The target was the death domain of human NF-κB p105: QGDMKQLAEDVKLQLYKLLEIPDPDKNWATLAQKLGLGILNNAFRLSPAPSKTLMDNYEVSGGTVRELVEALRQMGYTEAIEVIQAAS

The starting binder was a nanobody, numbered sequentially along its chain: AVQLQASGGGFVQPGGSLRLSCAASGFTFSSYIMAWFRQAPGKEREFVSTVAGEGDYTEYADSVKGRFTISRDNSKNTVYLQMNSLRAEDTATYYCAAKPYEMYQRYYDYWGQGTQVTVSS

Structure prediction before any mutation:
């Protein structure tokens, strides 16, 4: 279906860990804002898996890997981009 | 020193109810998300419910929605889990946990020792 289904599960797990660090810029809340999902951040914060909940919402909304990489680039999150690109 | 003391467990018949309590000390209670997790023997610990610091937002695992209600009383530094319509699969040790609201981590910093809930005829 969408491009997000082409990401392997282990790549997604690595991304979740990278987004759940105590960094003011490189976190799931900032990514949500860049992807147009920032209004849901209160719900993501209460989730037992915030990054997974964000990414599932993005995938269900028809989000693409290209838009994900661009958002990560706007965040300056080179390590996260490399994880995605190494898998492709 | 942080302490989370869970209580209120016990033996109950299917369809029955229990109310769990978790008294907290050693941190600014209202600044923390409080949660309940449970673990049956031989299984991985699983999420049950969370409540935001002001009590205004909650989340539940699908398996307990409509049957369990989480709440908190910040004046008593206590989080509660009202468990109704209990089933055999709800048998587990129930743990309360706390993490700071303003952080991005999924893991919980503080854990209680747990209280046993056994649902059996």
């Amino acid at each position: 279906q969408g491009d997000m289904k082409q990401l392997a599960e282990d790549v997604k797990l690595q991304l979740y860990k990278l987004l759940e660090i105590p960094d003011p810029d490189k976190n799931w809340a900032t990514l949500a804002q860049k992807l147009g999902l920032g209004i849901l951040n209160n719900a993501f914060r209460l989730s037992p898996a915030p990054s997974k909940t964000l990414m599932d919402n993005y995938e269900v909304s028809g989000g693409t890997v290209r838009e994900l990489v661009e958002a990560l680039r706007q965040m300056g999150y080179t390590e996260a981009i490399e994880v995605i690109q190494a898998a492709s | 020193a942080v302490q989370l003391q869970a209580s209120g467990g016990g033996f109950v018949q299917p369809g029955g109810s229990l109310r769990l309590s978790c008294a907290a000390s050693g941190f600014t209670f209202s600044s923390y998300i409080m949660a309940w997790f449970r673990q049956a023997p031989g299984k991985e610990r699983e999420f049950v419910s969370t409540v935001a610091g002001e009590g205004d937002y909650t989340e539940y695992a699908d398996s307990v929605k409509g049957r369990f209600t989480i709440s908190r009383d910040n004046s008593k530094n206590t989080v509660y889990l009202q468990m109704n319509s209990l089933r055999a699969e709800d048998t587990a040790t129930y743990y309360c946990a706390a993490k700071p609201y303003e952080m991005y981590q999924r893991y919980y910093d503080y854990w209680g020792q747990g209280t046993q809930v056994t649902v059996s005829s």

All structures and binding effects here were predicted, and none was tested at the bench.

The first mutant put histidine in place of the binder's Glu59, a CDR2 residue that rested against the target's Leu46. Computed binding hardly moved, and the starting design remained the reference. Histidine also met only Leu46, so it apparently offered nothing new.

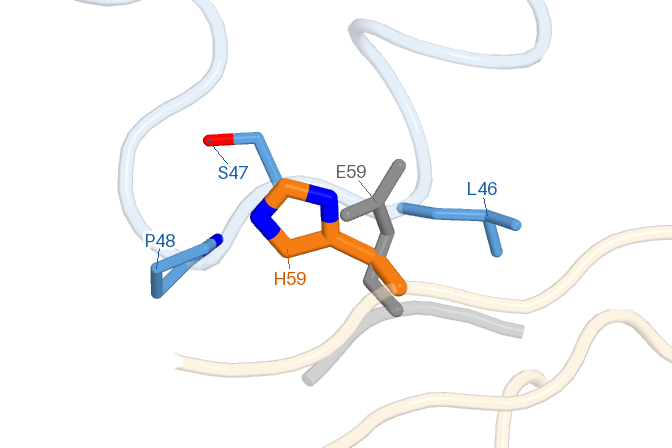
Histidine (orange) in place of Glu59 (gray), with target residues Leu46, Ser47 and Pro48 in blue. These views use one predicted model apiece and draw its polar contacts as dashes; a bond that most other predictions lack is treated as absent in the text.

Next came glutamine in place of Tyr104, in CDR3. The tyrosine lay against the target's Asn27, Trp28 and Ala29, with a backbone hydrogen bond to Trp28. The change was computed to be unfavorable. No reliable pose emerged, but the aromatic ring had probably supplied packing that a flexible, polar side chain could not.

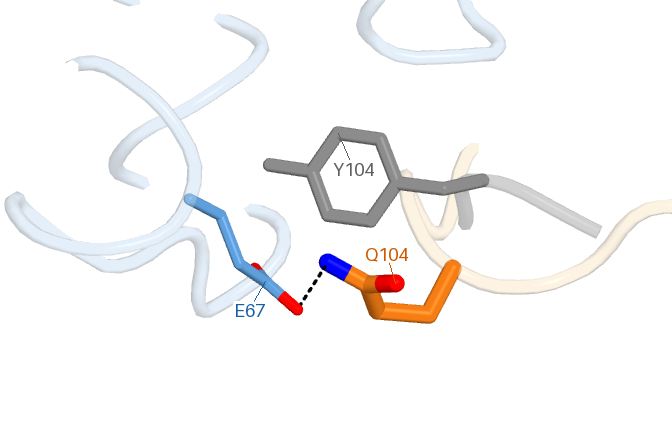
Glutamine in place of Tyr104, with the old binder overlaid on the new pose and target Glu67 drawn.

Another mutant had tryptophan in place of Glu59, whose only partner was the target's Leu46. Computed binding went up sharply, and this became the reference. Tryptophan kept Leu46 and reached the target's Ala43, Ser47, Pro48 and Thr53. Its broad ring plausibly helped, in this background, by covering more of the loop and the helical residues beside it.

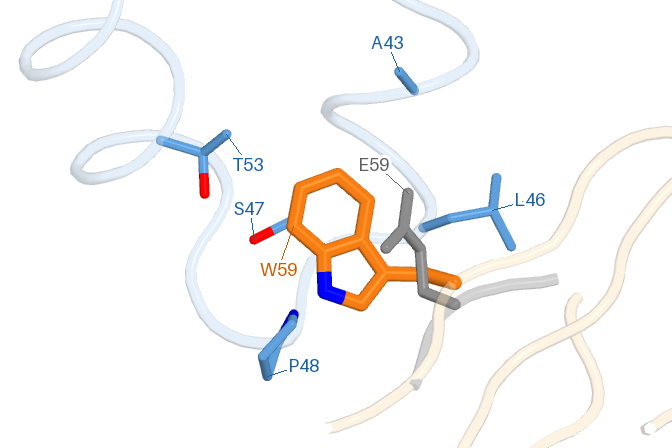
Tryptophan in place of Glu59, with target Ala43, Leu46, Ser47, Pro48 and Thr53.

The binder's Thr50, also in CDR2, touched the target's Leu46 and hydrogen-bonded to its backbone. With glycine in its place, computed binding went down steeply. The pose was uncertain, though glycine has no hydroxyl to make that bond and may also have loosened the chain.

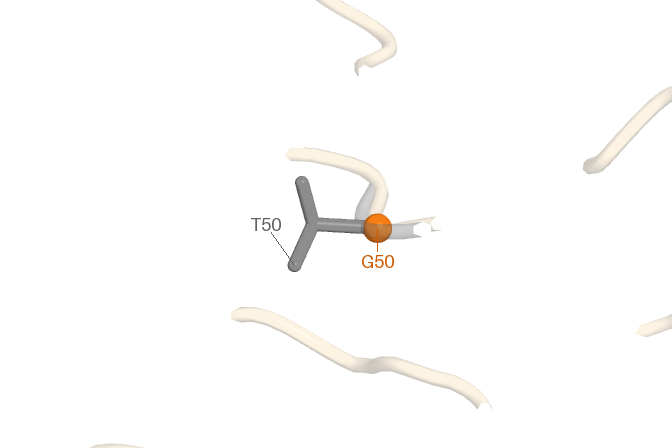
Glycine in place of Thr50, with the old binder overlaid on the new pose.

Isoleucine was then tried in place of Arg106, a CDR3 residue that contacted the target's Glu20 and Ala49 and hydrogen-bonded to the backbone of Pro48. This was computed to be unfavorable. Isoleucine sat against the target's Glu20 and Pro50, and binder Trp59 lost touch with target Ala43. The likely cost was the hydrogen bond, which a hydrocarbon side chain cannot form.

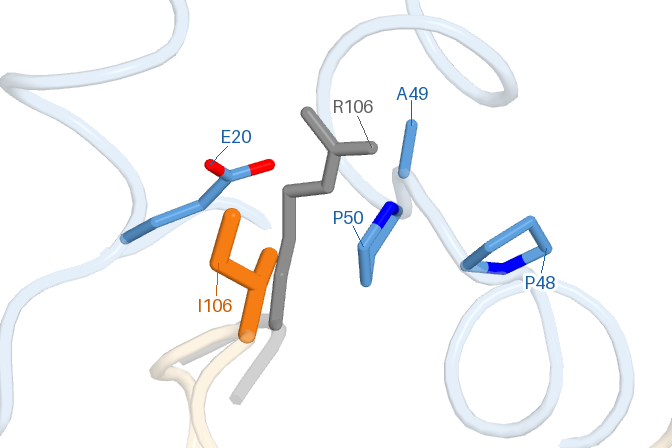
Isoleucine in place of Arg106, with target Glu20, Pro48, Ala49 and Pro50.

The next change was phenylalanine in place of Thr50, the residue bonded to the target's Leu46 backbone. It was computed to be strongly unfavorable. The binder could not be placed with confidence; presumably the ring was too bulky, besides lacking a hydroxyl.

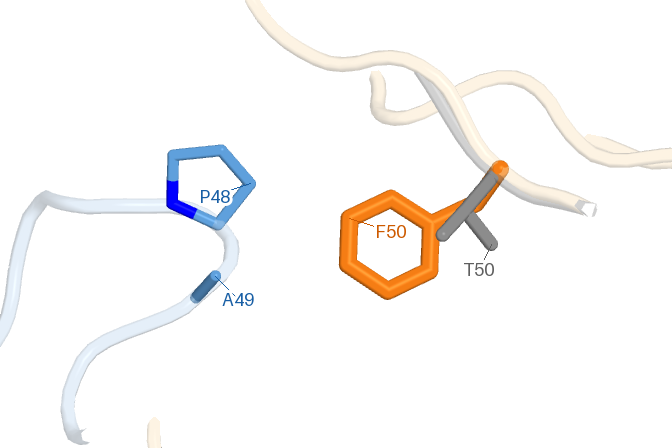
Phenylalanine in place of Thr50, with the old binder overlaid on the new pose and target Pro48 and Ala49 drawn.

Then came serine in place of Thr50, at that same contact with the target's Leu46. Computed binding went up, and Ser50 joined Trp59 in the reference. Serine kept the hydrogen bond to the backbone but no longer pressed against the leucine. Together with glycine and phenylalanine, this suggested that the hydroxyl mattered and fitted more easily without threonine's methyl group.

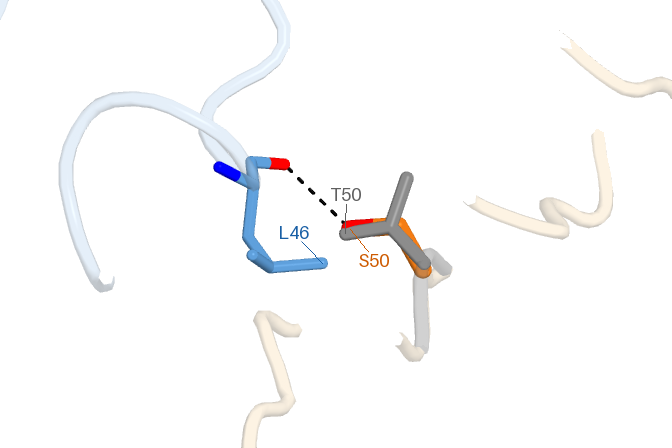
Serine in place of Thr50, with target Leu46.

A double mutant carried tyrosine in place of Thr58 and glutamate in place of Met103. The threonine only grazed the target's Leu46, while the methionine's backbone hydrogen-bonded to the target's Arg45. Computed binding stayed about level, so the reference stood. Tyr58 remained marginal and Glu103 kept the bond. Elsewhere, binder Gln105 gained contact with target Ile21 and Pro22, and binder Trp59 lost target Ala43. A bond made through the backbone may tolerate different side chains, although opposing effects could also have cancelled.

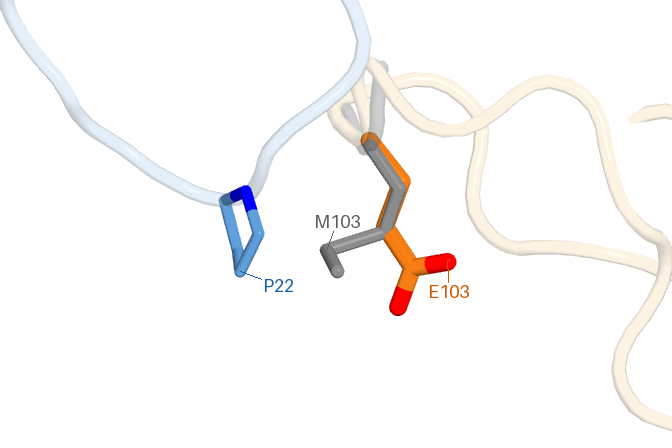
Glutamate in place of Met103, with target Pro22.

Another pair put glycine in place of Ala52 and methionine in place of Trp59. Both old residues touched the target's Leu46, and the tryptophan also covered Ala43, Ser47, Pro48 and Thr53. The pair was computed to be roughly neutral and was not kept. Gly52 scarcely reached Leu46, and Met59 met only Leu46 and Ser47. Meanwhile, binder Ile33 gained contact with Leu46, and binder Arg106 formed a salt bridge with target Glu20, which may have offset the lost packing.

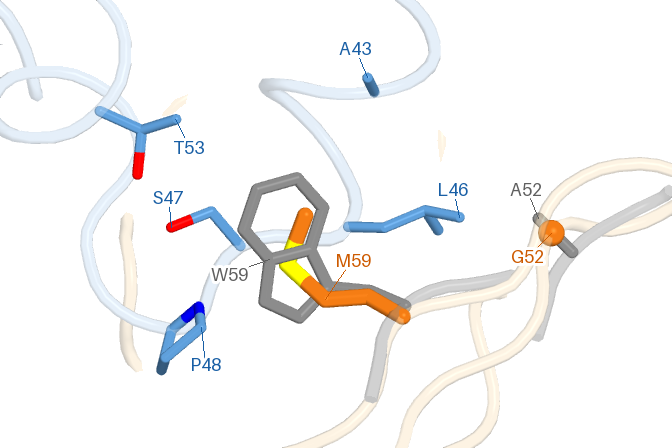
Methionine in place of Trp59 and glycine in place of Ala52, with target Ala43, Leu46, Ser47, Pro48 and Thr53.

Threonine was next placed at the binder's Ala52, whose methyl group leaned on the target's Leu46. Computed binding went down by a wide margin. There was no dependable pose to inspect, but a branched side chain may have crowded this spot.

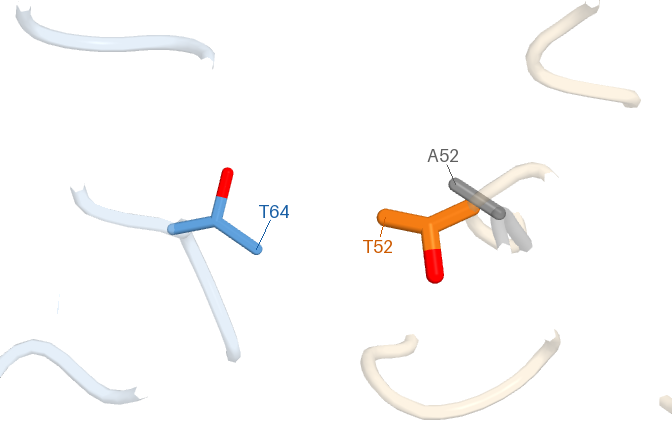
Threonine in place of Ala52, with the old binder overlaid on the new pose and target Thr64 drawn.

Serine in place of Ala52 came together with threonine in place of Met103. The alanine touched the target's Leu46, and the methionine made its backbone bond to Arg45. This was computed to be slightly favorable, and both changes entered the reference. Ser52 and Thr103 preserved those same interactions, so the contacts did not explain the gain, and neither change could be credited alone.

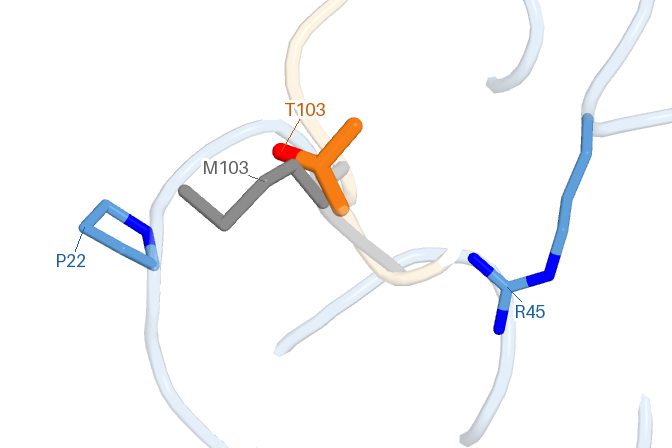
Threonine in place of Met103, with target Pro22 and Arg45.

The following mutant had tyrosine in place of Arg106, which still lay along the target's Glu20 and Ala49 and bonded to the Pro48 backbone. Computed binding went down. Tyrosine merely brushed the target's Glu20, Pro48 and Pro50. Binder Tyr101 gained a hydrogen bond to target Arg45, while binder Ser52 lost target Leu46. As with isoleucine, the replacement seemed unable to match arginine's flexible reach to the backbone.

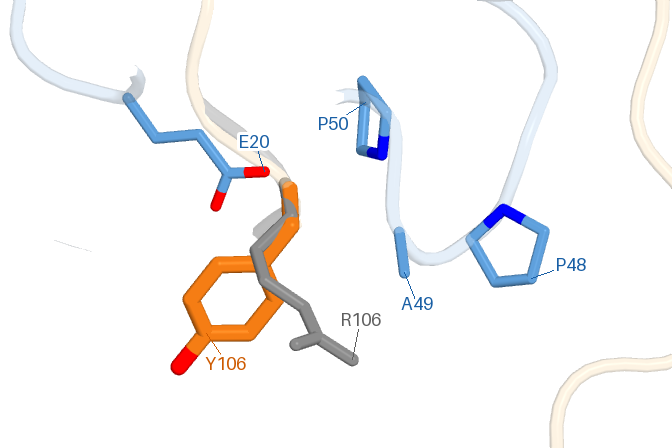
Tyrosine in place of Arg106, with target Glu20, Pro48, Ala49 and Pro50.

The binder's Trp59 spanned the target's Ala43, Leu46, Ser47, Pro48 and Thr53. With serine in its place, computed binding was essentially unchanged, and the reference kept tryptophan. Serine touched only Leu46, just as glutamate and histidine had. Coverage alone therefore could not explain tryptophan's earlier advantage; perhaps the intervening changes had made the binder less dependent on it.

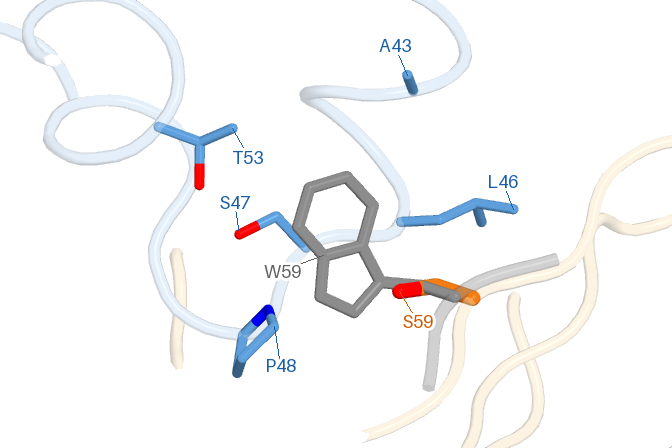
Serine in place of Trp59, with target Ala43, Leu46, Ser47, Pro48 and Thr53.

Tryptophan in place of Val51 was paired with arginine in place of Lys99. The old residues made only glancing contact with the target's Leu46 and Arg45, respectively. The pair was computed to be probably unfavorable and was not carried forward. Trp51 stayed peripheral, while Arg99 hydrogen-bonded to the Arg45 backbone. Binder Arg106 gained a salt bridge with target Glu20 but lost its bond to Pro48, and binder Tyr57 lost its hydrogen bond to target Asn42. Those losses may have outweighed the gains, though neither change was tested alone.

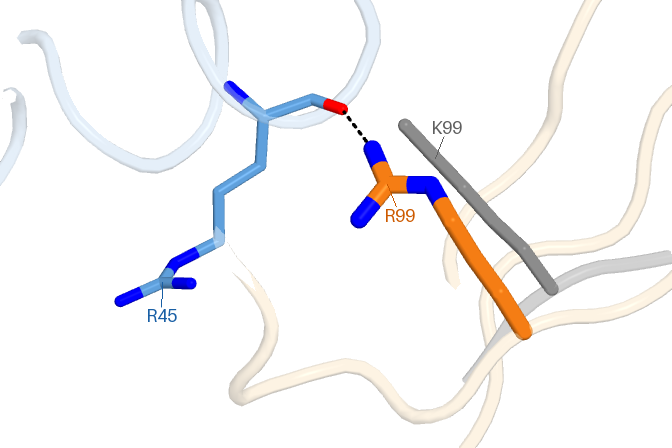
Arginine in place of Lys99, with target Arg45.

The best design overall carried Ser50, Ser52, Trp59 and Thr103, with a confidently modeled interface and computed binding far above that of the start: AVQLQASGGGFVQPGGSLRLSCAASGFTFSSYIMAWFRQAPGKEREFVSSVSGEGDYTWYADSVKGRFTISRDNSKNTVYLQMNSLRAEDTATYYCAAKPYETYQRYYDYWGQGTQVTVSS

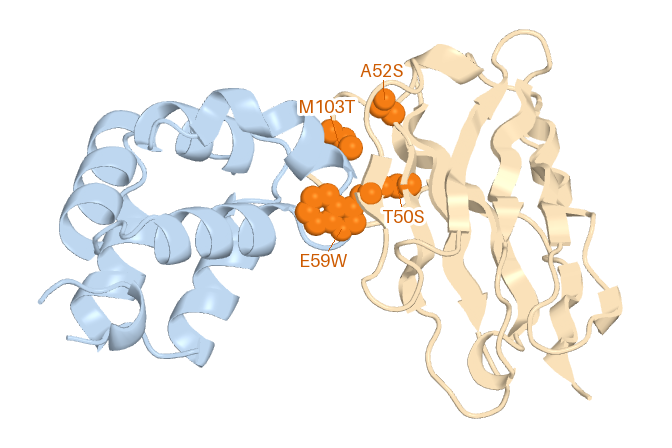
The whole final complex, with the target pale blue, the binder pale orange and the side chains that differ from the start as orange spheres.

The predictions favored a binder that gathered around the target's Arg45, Leu46 and Pro48. Binder Ile33, Phe47, Tyr57 and Tyr101 contributed contacts there, though they were never varied. In CDR2, position 50 did best with serine's small hydroxyl bonded to the Leu46 backbone, and position 52 suited small, unbranched residues. Tryptophan at 59 gave a large computed gain over glutamate, although serine later did about as well.

In CDR3, the predictions favored aromatic Tyr104 against the target's Trp28 and its neighbors, and Arg106 reaching the target's Pro48 backbone, while position 103 bonded through its own backbone and appeared tolerant. They argued against glycine or phenylalanine at 50, threonine at 52, glutamine at 104, and isoleucine or tyrosine at 106.